Client: The target is a sulfurtransferase from Flavobacteriales: MKATIIDVRTVEEFKQSSVQGSLNIPVQEIVQHAEEIKNMEGPIIFCCKSGHRSGLATDYFKGLGVDCSNGGSWLDLM

The starting nanobody, numbered sequentially along its chain, is: EVQLVESGGGLVRAGGSLRLSCAASLRTFSIIISFMGWFRQDPGKEREFVAAISLSSDATSYPDSVKGRFTISKDNARNAVYLQMNNLKPEDTAVYYCAVLGNDLEDDEYYYYWGQGTQVTVSS

Consultant: All structures and binding outcomes here are computed predictions, and none comes from an assay.

Client: The first trial gives the nanobody F29S and S34V in CDR1, and E109D in CDR3. What happens?

Consultant: The combination is predicted to be strongly advantageous and becomes the parent sequence. V34 packs against target Q28, which serine only grazed, so a small branched side chain may fill that space better. The shorter D109 loses the salt bridge to target K49 but still lies against it and hydrogen bonds to target S50. Position 29 has no steady contact either way. No single substitution can be given the credit.

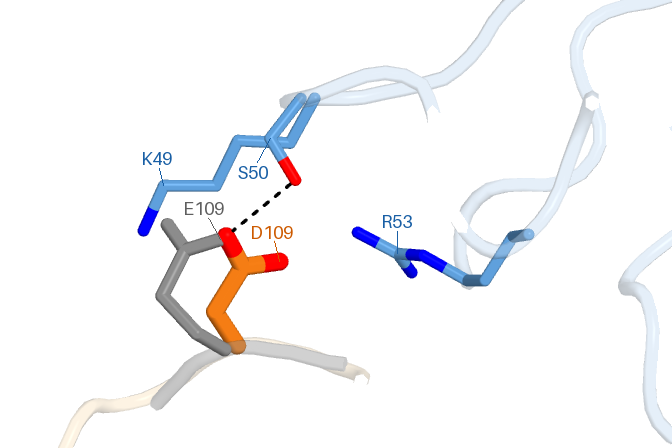
E109D beside target K49, S50 and R53, with the old side chain gray, the new one orange and target residues blue. In every panel, a dashed line is a polar contact in that particular model; the text counts only contacts that most of the models share.

Client: What about S56G and S61Y in CDR2, with Y112H in CDR3?

Consultant: That set is predicted to be severely damaging, so the parent sequence stays. No reliable binding pose emerges, leaving only the old contacts to interpret. Y112 lay across target H52, G55, L56 and D59, while S61 hydrogen bonded to target Y60. Histidine may cover too little of the first patch, or tyrosine may crowd the second.

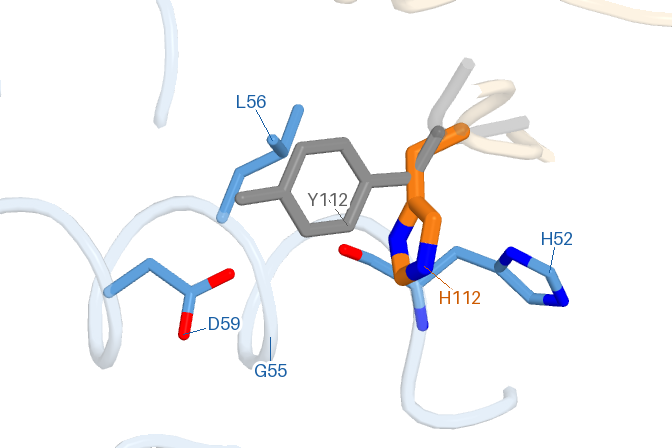
Y112H with target H52, G55, L56 and D59.

Client: And A52V in CDR2, with G102A and E106D in CDR3?

Consultant: These are predicted to be advantageous, and all carry forward into the parent sequence. V52 packs on target Y60 as alanine did, offering the ring more nonpolar surface. Binder F35 gains target V27 and Q28, and binder A59 gains target V31, though framework F39 leaves target Y60. Positions 102 and 106 make no steady contact, so any contribution is probably indirect.

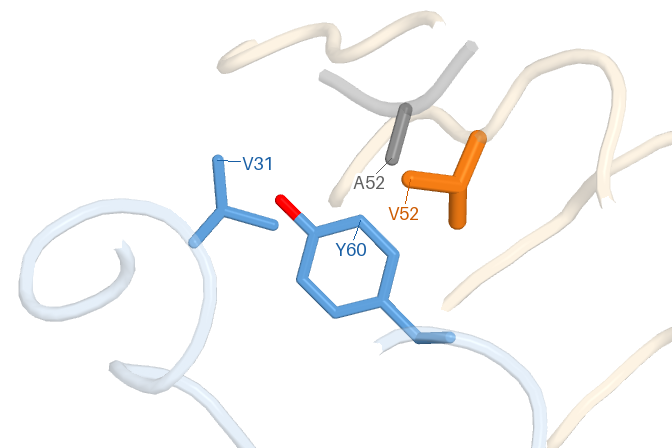
A52V with target V31 and Y60.

Client: Suppose a trial restores earlier residues with V34S, V52A and A102G.

Consultant: The reversal is predicted to be very damaging and is dropped. S34 loses target Q28, A52 loses target Y60, and the recent contacts of binder F35 and A59 disappear. A new salt bridge between framework E46 and target K62 evidently does not compensate. The valines may help seat the neighboring loop residues.

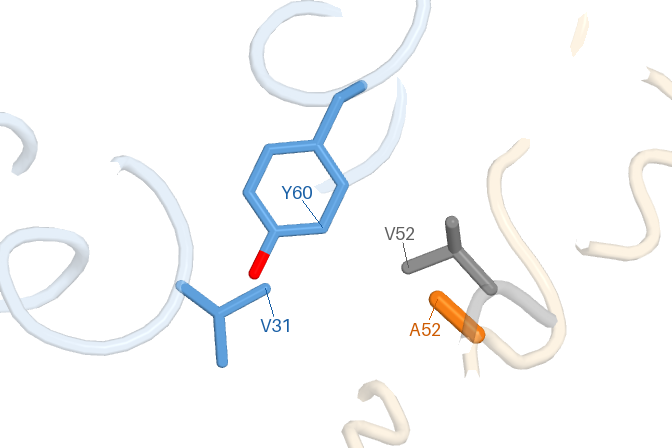
V52A with target V31 and Y60.

Client: How do S57G in CDR2 and L105S in CDR3 fare?

Consultant: The pair is predicted to be damaging, and the parent sequence stands. Binder S57 only brushed target Q32, and glycine has no steady contact. Neither leucine nor serine at 105 engages the target, so the contacts do not explain the loss.

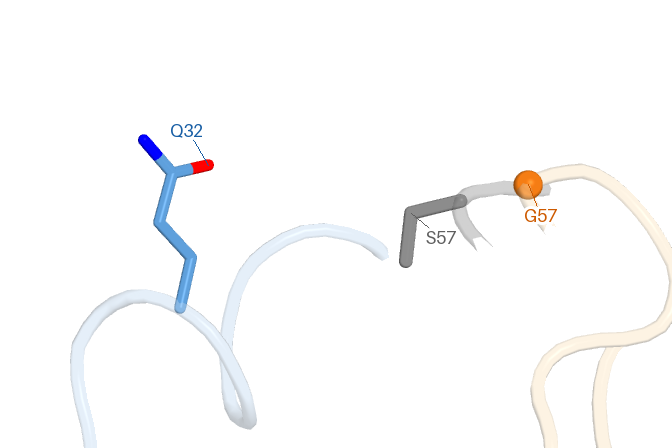
S57G with target Q32.

Client: What comes of V34S and V52A with L55R in CDR2?

Consultant: This trial is predicted to be heavily damaging and is set aside. S34 merely grazes target Q28, and R55, like the leucine before it, finds no steady partner. A52 still meets target Y60, but binder F35 again loses target V27 and Q28, and binder A59 loses target V31. That this happens with A102 retained points toward the missing valines, without separating them.

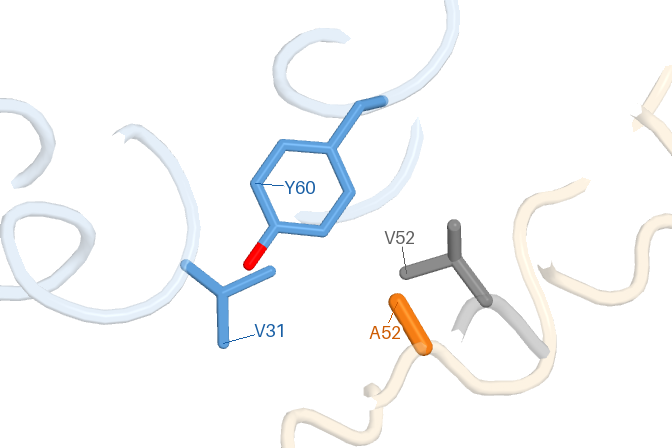
V52A near target V31 and Y60.

Client: What if V34N is paired with Y111S in CDR3?

Consultant: Together they are predicted to be strongly damaging, so neither is kept. Asparagine hardly reaches target Q28, and serine gives up most of the tyrosine's packing on target H52. Binder D109 also loses a salt bridge that it makes to target R53 in the parent sequence. Both polar replacements seem to leave surface uncovered.

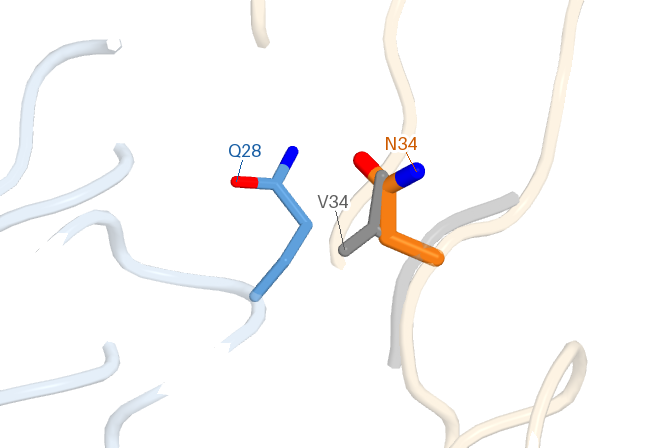
V34N with target Q28.

Client: How about Y110Q and Y112S, both in CDR3?

Consultant: They are predicted to be very damaging, and the parent sequence is unchanged. Q110 preserves the hydrogen bond to target Q28 and the packing on target R53. S112 hydrogen bonds to target H52 and touches L56, but loses the target's G55 and D59. Binder W114 comes in against target L56, while other packing lapses. The contacts cast more suspicion on position 112.

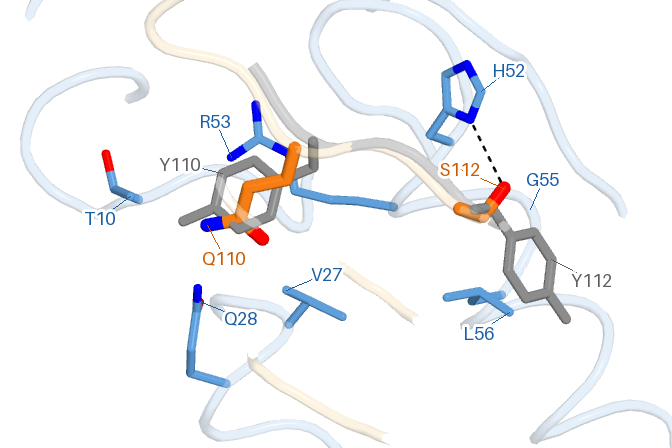
Y112S and Y110Q with target residues including Q28, H52, R53 and L56.

Client: And D109R with Y110F?

Consultant: The result is predicted to be severely damaging, so both are discarded. Aspartate suited the target's positive K49 and R53, whereas arginine puts a like charge beside K49 and loses the hydrogen bond to target S50. F110 still packs on target R53 but has no hydroxyl for target Q28. Binder D108 also loses its backbone bond to target K49, suggesting a wider disturbance of the loop.

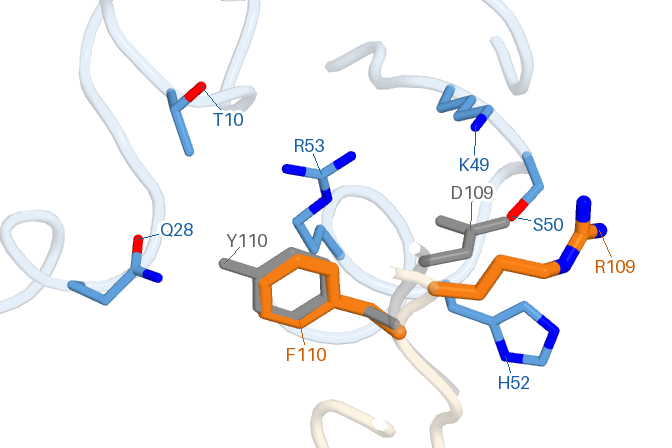
Y110F and D109R with target residues including Q28, K49, S50 and R53.

Client: What does a trial of V34S, Y110F and Y112M give?

Consultant: It is predicted to be highly damaging and goes no further. S34 and F110 both weaken contact with target Q28, through lost packing and a lost hydrogen bond respectively. M112 keeps the backbone bond to target H52 and packs on the target's H52 and L56, but misses G55 and D59. A flexible nonpolar chain appears to replace only part of what tyrosine offers.

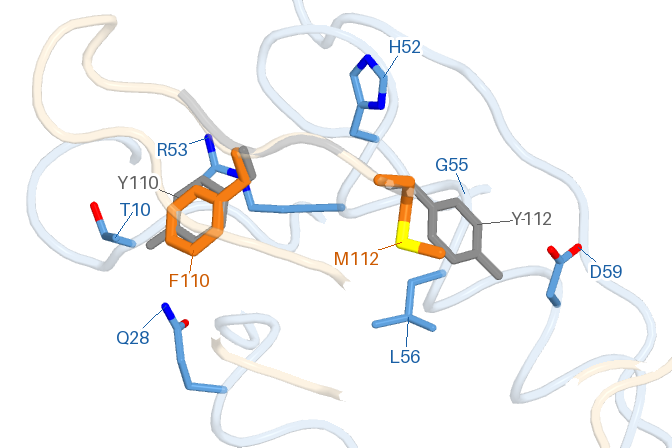
Y112M and Y110F with target residues including Q28, H52, L56 and D59.

Client: What about V34S, Y111G and Y112F?

Consultant: This combination is predicted to be strongly damaging, and the parent sequence remains. The pose is too uncertain to assign new contacts. The substitutions remove the valine against target Q28, the ring against target H52 and the hydroxyl that could bond to target D59. Whether phenylalanine alone would serve at 112 is left open.

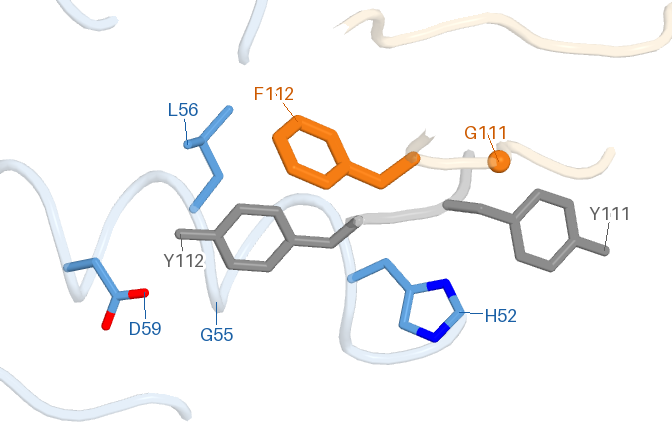
Y112F and Y111G with target H52, G55, L56 and D59.

Client: How does the design respond to S61N and Y110T?

Consultant: These are predicted to be very damaging and are not carried forward. N61 keeps the hydrogen bond to target Y60, but its packing shifts from that ring to target V31. T110 still touches target R53, yet seems too short to bond to target Q28. Binder F35, A59 and L101 also lose packing, so the cost may be spread across the interface.

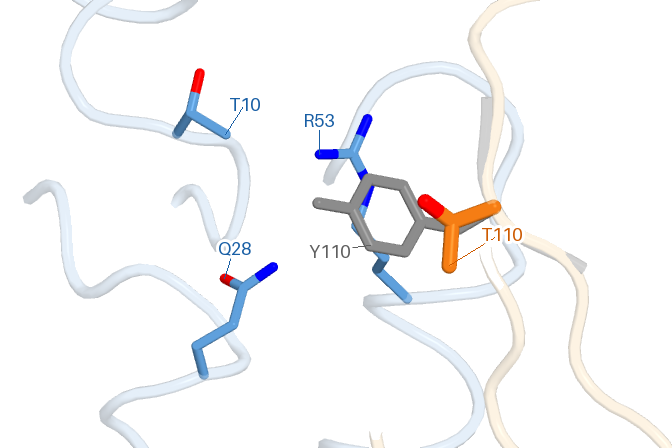
Y110T with target T10, Q28 and R53.

Client: And S57G with T60L, both in CDR2?

Consultant: The pair is predicted to be advantageous and joins the parent sequence. G57 gives up a faint touch on target Q32, and binder L60 only skims target V31, as threonine did. The contacts offer no explanation. Since S57G also appeared in a damaging pair, its partner seems to matter, but T60L is never tested alone.

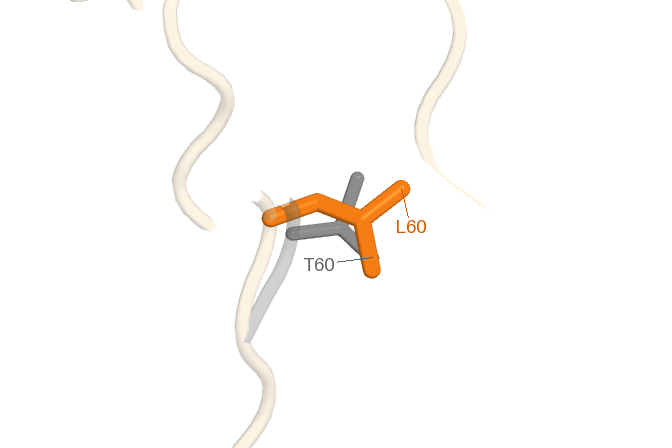
T60L, with no target residue close enough to be drawn.

Client: What happens with F35A in CDR1 and Y111Q?

Consultant: They are predicted to be severely damaging, leaving the parent sequence as it is. F35 spanned target V27, Q28, V31 and L56, a largely nonpolar patch, while alanine scarcely reaches even L56. Binder V34 loses target Q28 too. Q111 still packs on target H52, so the missing phenylalanine is the likelier cause.

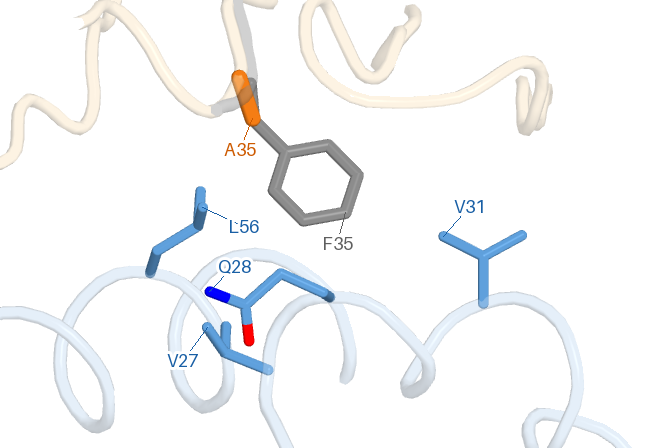
F35A with target V27, Q28, V31 and L56.

Client: What about V34I, D109S and Y112S?

Consultant: This set is predicted to be heavily damaging and is dropped. Isoleucine, although larger than valine, makes only glancing contact with target Q28. S109 lets go of target K49 and S50, and binder D108 loses its backbone bond to target K49. S112 again holds target H52 and L56 without reaching G55 or D59. With losses at each site, the blame cannot be divided.

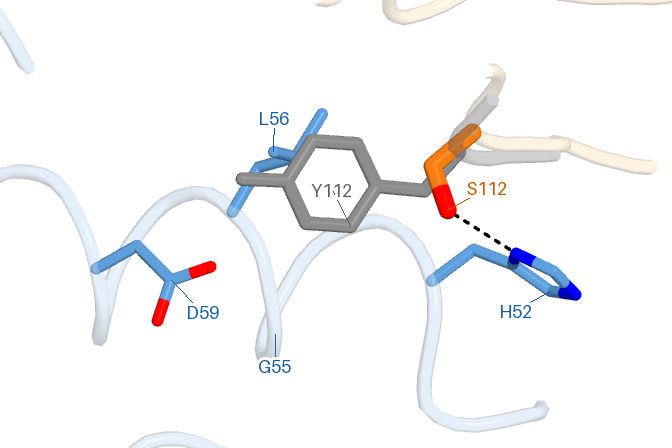
Y112S with target H52, G55, L56 and D59.

Client: How do L60K and Y112V compare with the parent sequence?

Consultant: They are predicted to be strongly damaging, and neither is retained. Binder K60 grazes target V31 just as leucine did. V112 keeps only the packing on target L56, losing the hydrogen bonds to target H52 and D59. That looks like the main cost, though position 60 may matter in ways the contacts miss.

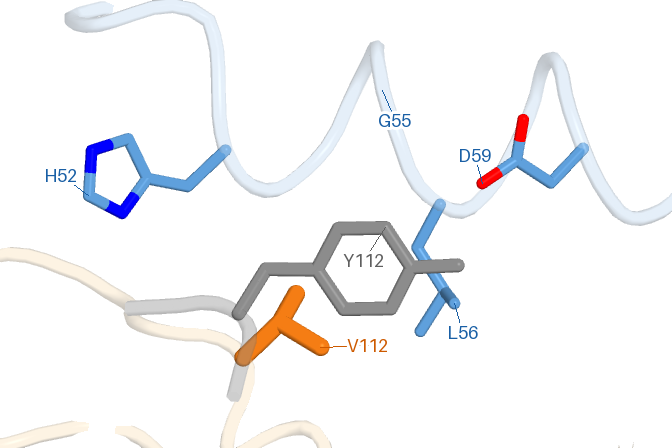
Y112V with target H52, G55, L56 and D59.

Client: And S56N, Y110F and Y112P?

Consultant: The trial is predicted to be very damaging, so the parent sequence holds. Binder N56 has no steady contact, where serine brushed target Q28. F110 packs on target Q28 and R53 without a hydrogen bond. Proline, which has no backbone NH to donate, keeps only packing on target H52. Binder F39 and W114 pick up target L56, but binder F35 loses it along with target V27.

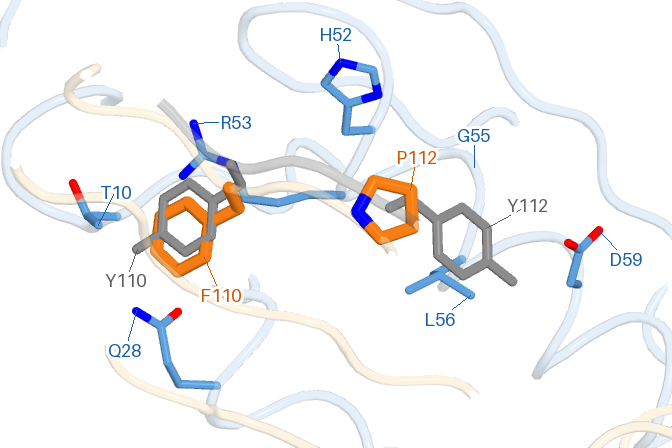
Y110F and Y112P with target residues including Q28, H52, R53 and D59.

Client: What follows from L55S, Y111G and Y112M?

Consultant: These are predicted to be highly damaging and are left out. Binder position 55 makes no steady contact before or after. G111 hardly touches target H52, and M112 packs only on that histidine, with no hydrogen bonds. Removing both rings probably strips much of the hold on this target helix.

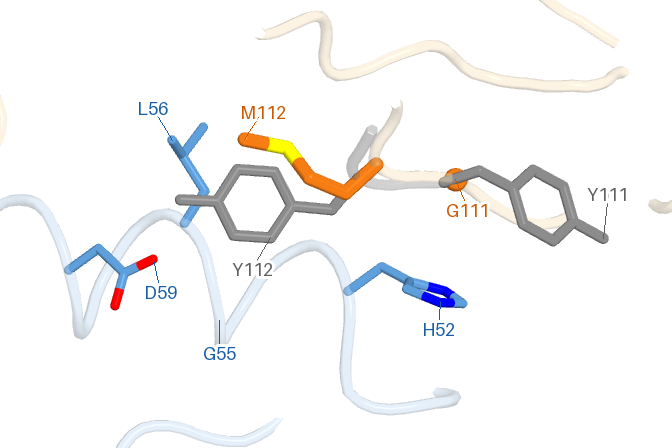
Y112M and Y111G with target H52, G55, L56 and D59.

Client: Which design is best overall?

Consultant: The parent sequence carrying F29S, S34V, A52V, S57G, T60L, G102A, E106D and E109D. It is predicted to bind far better than the start, with a confidently modelled interface: EVQLVESGGGLVRAGGSLRLSCAASLRTSSIIIVFMGWFRQDPGKEREFVAVISLSGDALSYPDSVKGRFTISKDNARNAVYLQMNNLKPEDTAVYYCAVLANDLDDDDYYYYWGQGTQVTVSS

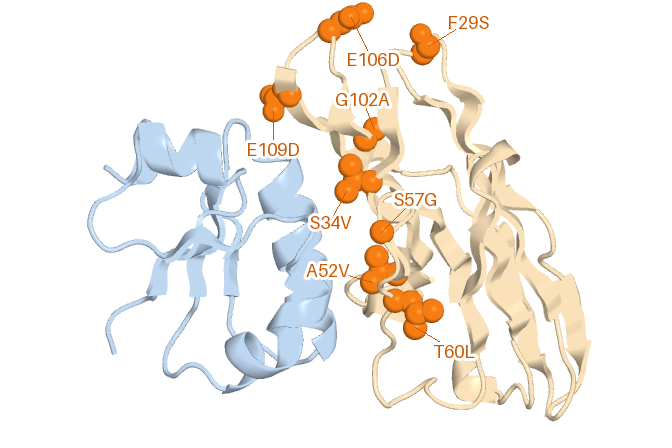
The final complex, with the target pale blue, the binder pale orange and side chains that differ from the start as orange spheres.

Client: What does this target want from a binder?

Consultant: The predictions favor a run of tyrosines in CDR3. Binder Y112 covers target H52, G55, L56 and D59, hydrogen bonding to D59 and, through its backbone, to H52. Y111 adds packing on target H52, while Y110 lies on target R53 and bonds to Q28. Just before them, a short acidic side chain at 109 suits target K49 and S50, supported by the backbone of binder D108.

They also favor nonpolar packing around that loop: binder F35 over target V27, Q28, V31 and L56, valine at 34 against target Q28, and valine at 52 against target Y60. Binder S61 offers a small hydrogen-bonding partner for that same tyrosine. Binder L101 and framework F39 and F49 add packing, though they are never varied.

The predictions disfavor shrinking the aromatic side chains, losing the tyrosine hydroxyls, making position 34 polar, and placing positive charge near target K49. Since every trial combines substitutions, these preferences are inferences from patterns, not effects isolated at single positions.